Side-chain replacements in a minibinder against a limonene-1,2-epoxide hydrolase domain-containing protein

The target is a limonene-1,2-epoxide hydrolase domain-containing protein from Actinomycetes. Its site combines a helical surface bearing acidic and nonpolar side chains with neighbouring strands and loops.

Target sequence: MIIHPGAEPQNDAERAVVGFLDDWGPGGWPHMRDCYDRWMTDDVSWENTGSPATKGKHAAMDFLTTLHDTLDMEYCTAELLNIASRGNTVLTERIDRVHTADGSVAIEIPIMGTFVVEDGKIARYADYNADSPIRERFPRHHH

Starting binder, 64 residues: MTVAEFVAQLERLMPPEQRERFLRRYEDVLGREPVTPEEREAQRRLIEAGMAVARFLAHIAGLR

The predicted pose of the binder on its target:
């Protein structure tokens, strides 16, 4: 994991988020899948702009498995540019990198992400990428 | 949208290998003929959610 100067975690909520992101890889697919099991609450919400949110840890792990199966994602690494928090809500500016089995980077994703931490675990994980929720400011009710 | 229309849309969004892996996750549900109105509505919602996921995956893949 790459942490920019000034983006070091400053409290327990921020340390939990950084611990989660750092645990994604490079340990390979079973390690990344088990990272979600280890770091998420049972009732976690995982939200990605444009996709239906998952509810519950097993649904989040199933969605992660879909990414693995369809994008050849073996694991991810994070570059953390900024981090800030208010209570247990943590905001991050990142570049996430999707690695294939040979360790090469296939995809780089600039992300603004929001987390809620409960008892050292991720209870909400919301990533905003190319399609921000703000850009859907006047949606038909089905987003 | 119908199962056939869903598959046709995936052909536009995904290469054949990626499409086959994606569809495998739905094959048990999409291979069954829905009989009741509840079953038909459940299939419709599944297809709608699957299309949203497919569009997301195509977007992410395009960042390559």
């Amino acid at each position: 994991m790459i942490i920019h100067p000034g983006a070091e975690p400053q409290n327990d909520a921020e340390r939990a988020v950084v611990g989660f992101l750092d645990d994604w890889g490079p340990g390979g697919w079973p390690h990344m899948r088990d990272c979600y099991d280890r770091w998420m609450t049972d009732d976690v919400s995982w939200e990605n702009t444009g996709s239906p949110a998952t509810k519950g840890k097993h649904a989040a792990m199933d969605f992660l498995t879909t990414l693995h199966d369809t994008l050849d994602m073996e694991y991810c690494t994070a570059e953390l540019l900024n981090i800030a928090s208010r209570g247990n809500t943590v905001l991050t500016e990142r570049i996430d990198r999707v690695h294939t089995a040979d360790g090469s980077v296939a995809i780089e994703i600039p992300i603004m992400g929001t987390f809620v931490v409960e008892d050292g675990k991720i209870a909400r994980y919301a990533d905003y990428n190319a399609d921000s929720p703000i850009r859907e400011r006047f949606p038909r009710h089905h987003h | 949208m119908t199962v056939a229309e869903f598959v046709a849309q995936l052909e536009r969004l995904m290469p054949p290998e990626q499409r086959e892996r994606f569809l495998r996750r739905y094959e048990d549900v999409l291979g069954r003929e829905p009989v009741t109105p509840e079953e038909r509505e459940a299939q419709r919602r599944l297809i709608e959610a699957g299309m949203a996921v497919a569009r997301f995956l195509a977007h992410i893949a395009g960042l390559r």

All structures and changes in binding described here come from prediction, not measurement. Each trial modifies the running best, initially the starting binder.

Trial 1. The binder changes from R to P at position 21 and L to V at position 63. R21, in helix 2, hydrogen-bonds to the backbone of target D69 and forms a salt bridge with D72; binder L63, in the tail, rests on target I109. Predicted affinity decreases, and neither replacement is kept. No reliable bound structure emerges; proline may disrupt the helix, though its effect is not isolated.

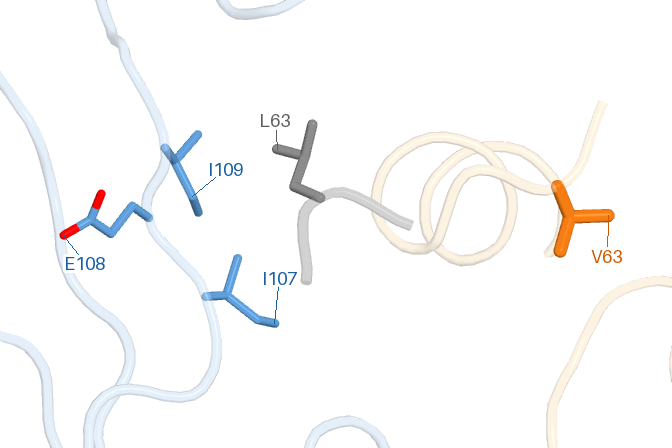
L to V at position 63, overlaid on the earlier pose near target I107 and I109, with the old side chain gray, the new orange and target residues blue. In every panel, a dashed line is a polar contact in that particular model; the text follows the consensus of the predictions, so the two can differ.

Trial 2. The replacement is F to E at position 56, in helix 3, where the ring lies against target N48, S51 and F63. The variant scores below the running best. Its placement is uncertain, but a carboxylate probably suits the aromatic surface of target F63 poorly.

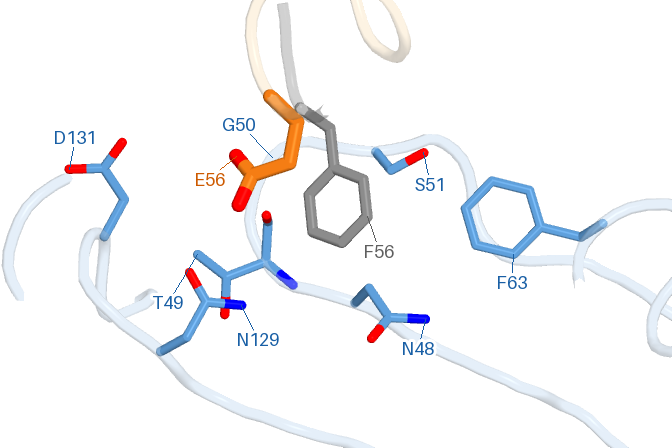
F to E at position 56, overlaid on the earlier pose near target N48, S51 and F63.

Trial 3. R to T at position 25 accompanies L to K at position 63. Binder R25 hydrogen-bonds to target T66 and the D62 backbone and pairs with D69, while binder L63 meets target I109. The combination is expected to hurt. New contacts are unresolved; lost charge pairing or lost nonpolar packing could be responsible.

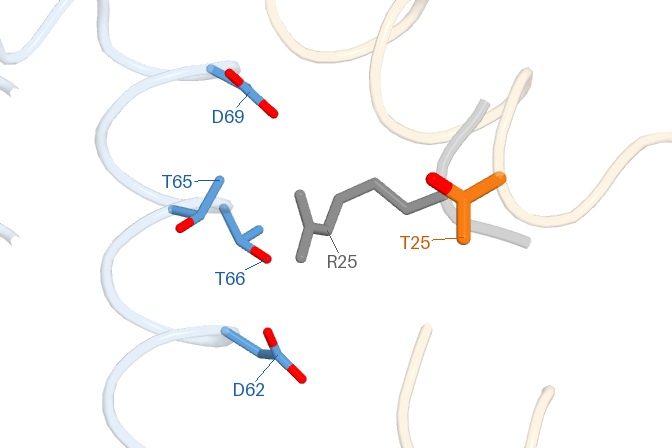
R to T at position 25, overlaid on the earlier pose near target D62, T66 and D69.

Trial 4. Helix 3 takes A to P at position 49 and H to R at position 59. A49 grazes target P52, and H59 hydrogen-bonds to target N129 and touches A130. Predicted affinity is lower. The complex cannot be modelled reliably; a proline-distorted helix is plausible, but the arginine may also contribute.

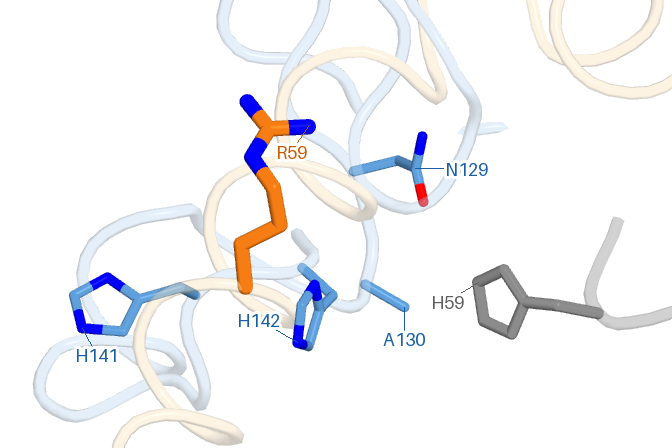
H to R at position 59, overlaid on the earlier pose near target N129 and A130.

Trial 5. The replacements are R to N at position 21 and F to Q at position 22. The arginine engages target D69 and D72, and the phenylalanine covers target T66. The variant scores below the running best. It has no dependable pose, perhaps because neutral amides supply neither the charge nor the nonpolar surface removed.

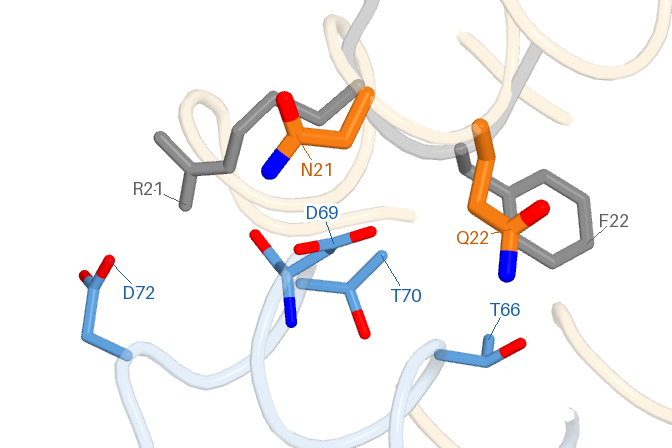
R to N at position 21 and F to Q at position 22, overlaid on the earlier pose near target T66, D69 and D72.

Trial 6. R to G at position 21 and R to V at position 25 replace arginines that together reach target D62, T66, D69 and D72. Predicted affinity decreases. The binding geometry is unclear, but removing positive charge opposite this acidic stretch is a likely cause.

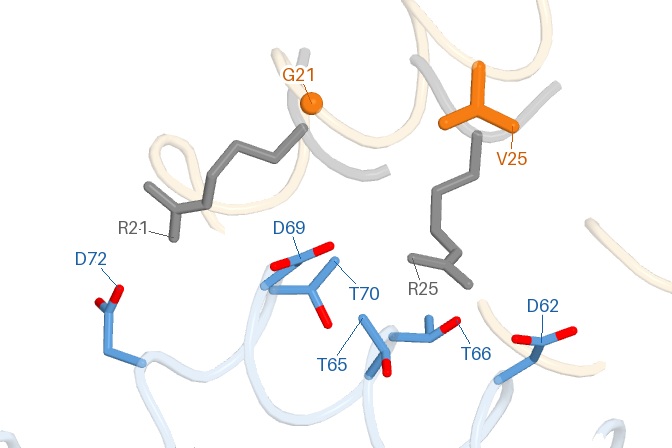
R to G at position 21 and R to V at position 25, overlaid on the earlier pose near target D62, D69 and D72.

Trial 7. The binder changes from A to P at position 52 and L to R at position 63, which touch target P52 and I109, respectively. This is expected to hurt. No trustworthy pose results; proline may bend helix 3, or arginine may sit poorly against isoleucine.

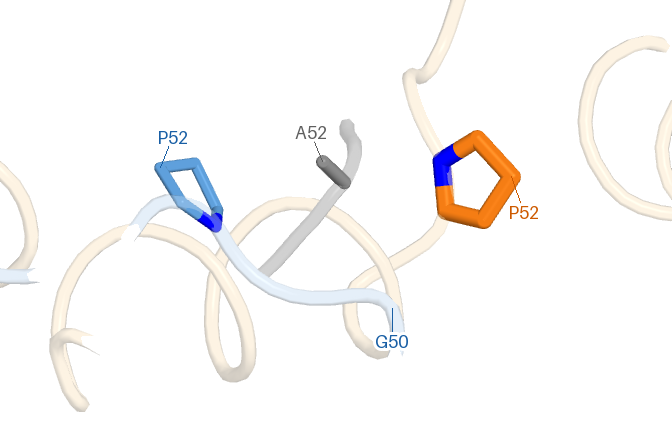
A to P at binder position 52, overlaid on the earlier pose near target G50 and P52.

Trial 8. F to V at position 56 exchanges the ring that meets target N48, S51 and F63 for a small branched group. Predicted affinity is lower. Although contacts cannot be assigned, this suggests that nonpolar character alone is insufficient without the ring's size or shape.

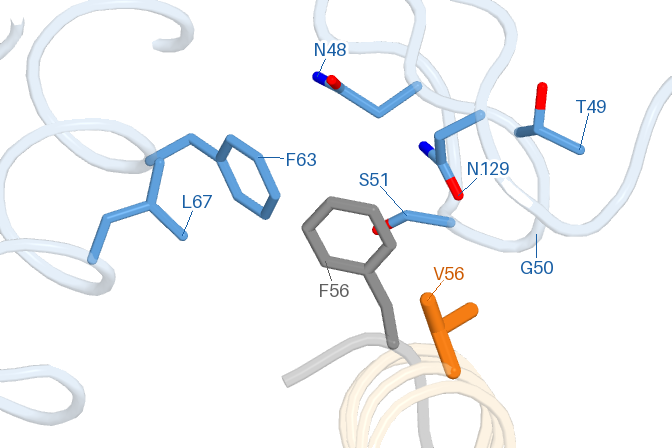
F to V at position 56, overlaid on the earlier pose near target N48, F63 and L67.

Trial 9. The replacement is I to E at position 60, where isoleucine nestles among target L71, I107 and I109. The variant scores below the running best. Its pose is uncertain, but burying a charge in this hydrophobic patch is probably costly.

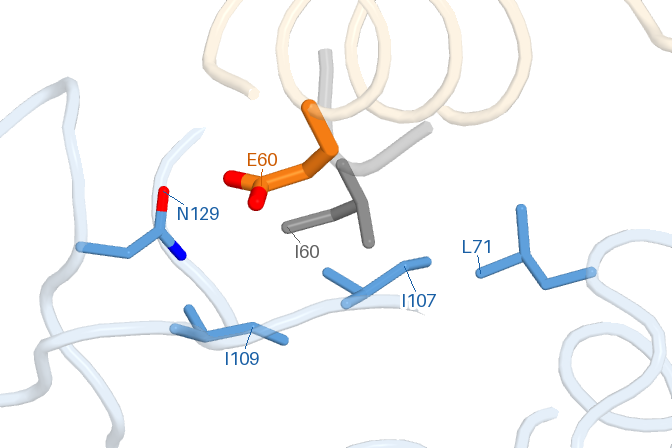
I to E at position 60, overlaid on the earlier pose near target L71, I107 and I109.

Trial 10. R to A at position 21 shortens the side chain that engages target D69 and D72. Predicted affinity decreases. No reliable complex is obtained. Because alanine suits helices and is the only replacement, the arginine's own interactions probably matter.

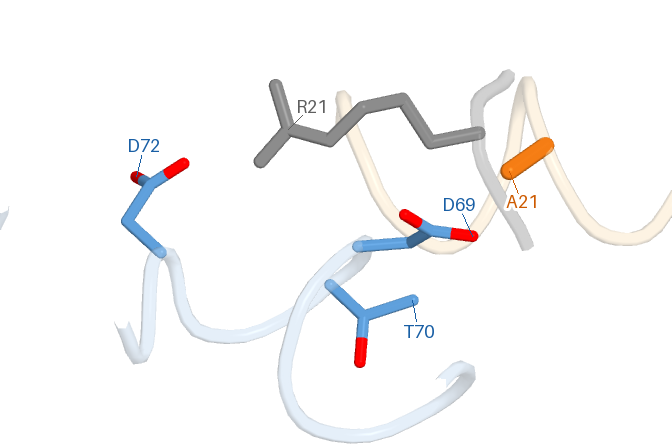
R to A at position 21, overlaid on the earlier pose near target D69, T70 and D72.

Trial 11. Q to L at position 18 accompanies V to G at position 53; the original residues lie on target T70 and F63, respectively. The pair is expected to hurt, and the starting binder remains the running best. New contacts are undetermined; glycine may leave a gap and loosen helix 3, though either replacement could be responsible.

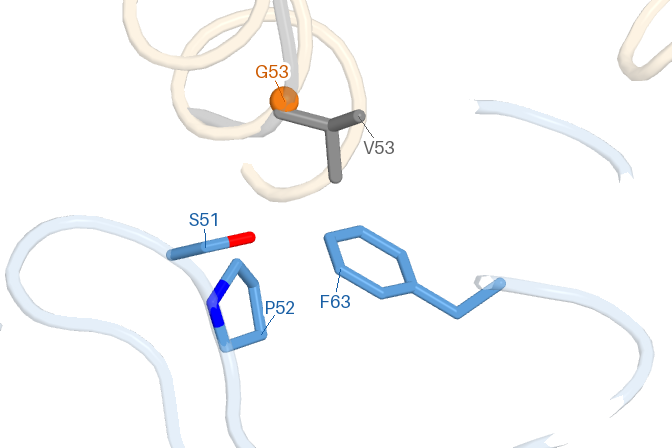
V to G at position 53, overlaid on the earlier pose near target S51, P52 and F63.

Trial 12. The replacements are R to L at position 55 and H to S at position 59. Binder R55 has no persistent target contact, whereas H59 engages target N129 and A130. Predicted affinity increases, and the variant becomes the running best. The binder shifts: L55 brushes target G50, S51 and P52, S59 touches target T49 and hydrogen-bonds to its backbone, and I60 loses its packing against target I109. Smaller side chains may let helix 3 settle against this target loop, but neither replacement can be credited alone.

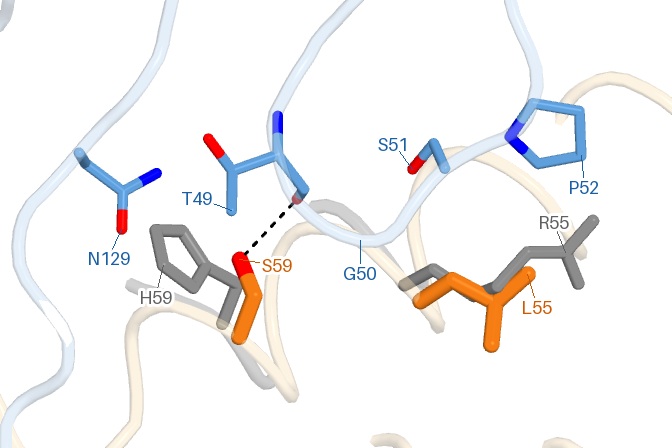
R to L at position 55 and H to S at position 59, with the old binder overlaid on the new pose near target T49, S51 and N129.

Trial 13. F to D at position 22 accompanies R to T at position 45. Binder F22 rests on target T66, and R45 forms a salt bridge with target D62. The variant scores far below the running best. It cannot be placed reliably; adding an acid and removing a base plausibly repels the acidic target helix.

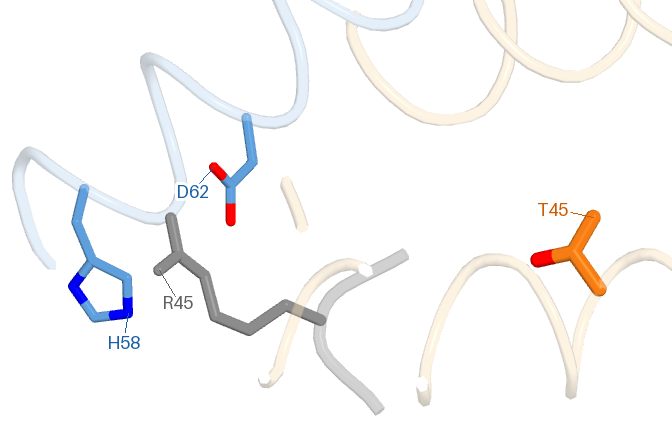
R to T at position 45, overlaid on the earlier pose near target H58 and D62.

Trial 14. The binder changes from Y to V at position 26 and L to F at position 63. Y26 touches and hydrogen-bonds to target D69, while L63 only skims target I109. Predicted affinity is much lower. The pose is unresolved; valine's side chain cannot supply that hydrogen bond, and phenylalanine may crowd the tail.

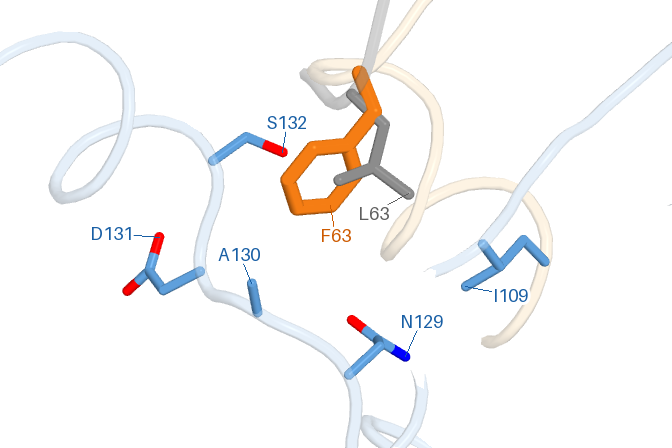
L to F at position 63, overlaid on the earlier pose near target I109, N129 and A130.

Trial 15. The replacements are Y to N at position 26 and A to F at position 61. Binder Y26 engages target D69, and A61 makes no lasting target contact. Predicted affinity is much higher, and both are carried forward. N26 keeps the hydrogen bond to target D69 without the tyrosine's packing, while F61 gains no consistent partner on the target. These contacts do not explain so large a gain.

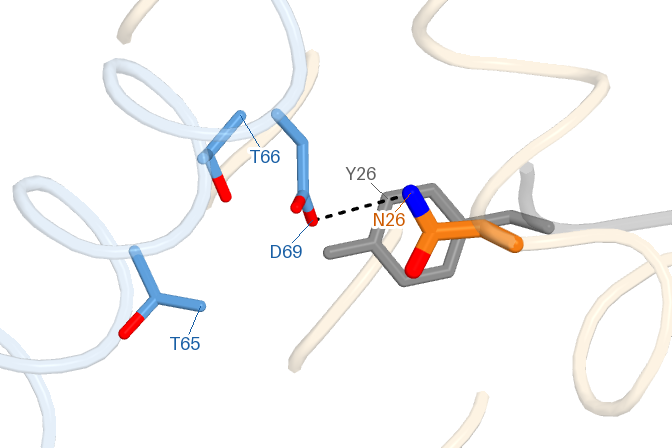
Y to N at position 26, near target T65, T66 and D69.

Trial 16. The replacement is I to L at position 60, where isoleucine now lightly contacts target I109 and N129. The variant scores above the running best and succeeds it. L60 packs against target I109, suggesting that leucine's different branching fits the shifted pose better.

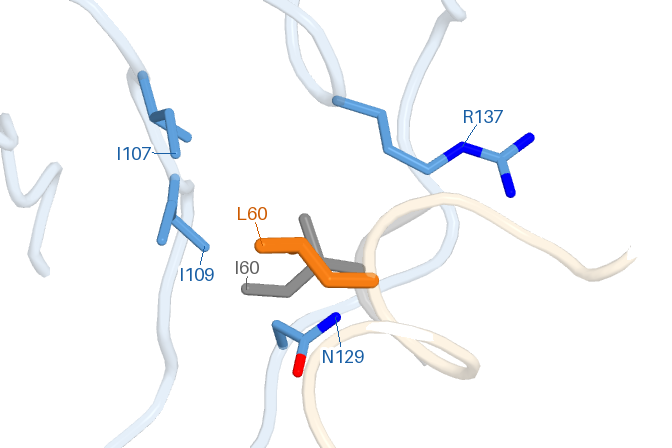
I to L at position 60, near target I107, I109 and N129.

Trial 17. R to K at position 25 accompanies V to I at position 53. Binder R25 lies against target D69, and V53 sits among target F63, T66 and L67. Predicted affinity decreases sharply, and neither is kept. No dependable pose is found; isoleucine may overfill a snug space, or lysine may poorly mimic arginine's flat guanidinium group.

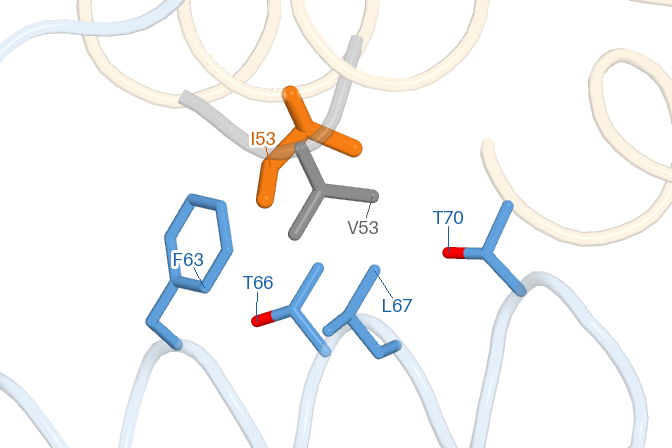
V to I at position 53, overlaid on the earlier pose near target F63, T66 and L67.

The best design overall comes from trial 16 and includes the replacements of trials 12 and 15. Its modelled interface is confident, and its predicted affinity is much higher than the starting binder's.

Final sequence: MTVAEFVAQLERLMPPEQRERFLRRNEDVLGREPVTPEEREAQRRLIEAGMAVALFLASLFGLR

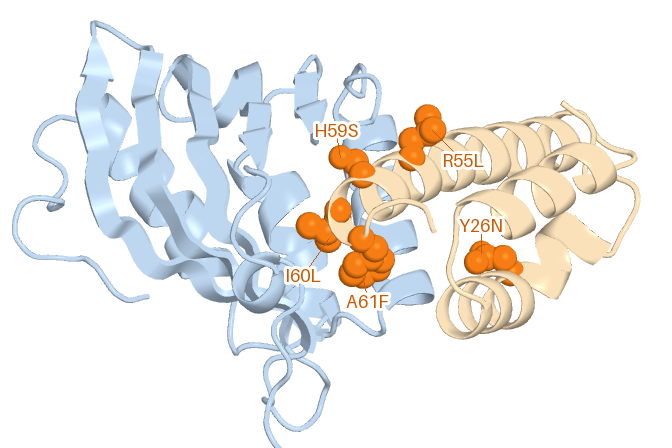
The final complex, with the target pale blue, the binder pale orange and side chains that differ from the start as orange spheres.

The predictions favor a nonpolar face on binder helix 3: V53 and aromatic F56 against target F63 and L67, L57 against target L71, and leucine at position 60 against target I109. Binder L55 and S59 are favored as a pair, although only L55 retains a clear contact in the final model.

Along the target's acidic helix, they favor basic and hydrogen-bonding binder residues: R21 near target D69 and D72, R25 and N26 at target D69, and R45 paired with target D62. Binder F22 covers target T66 and T70, and N26 is supported only in combination with F61.

Single replacements argue against acids at binder positions 56 and 60, and against shrinking F56 or R21. Paired replacements suggest, less directly, avoiding proline or glycine in the helices, size changes at position 53, and loss of positive charge opposite the target's aspartates.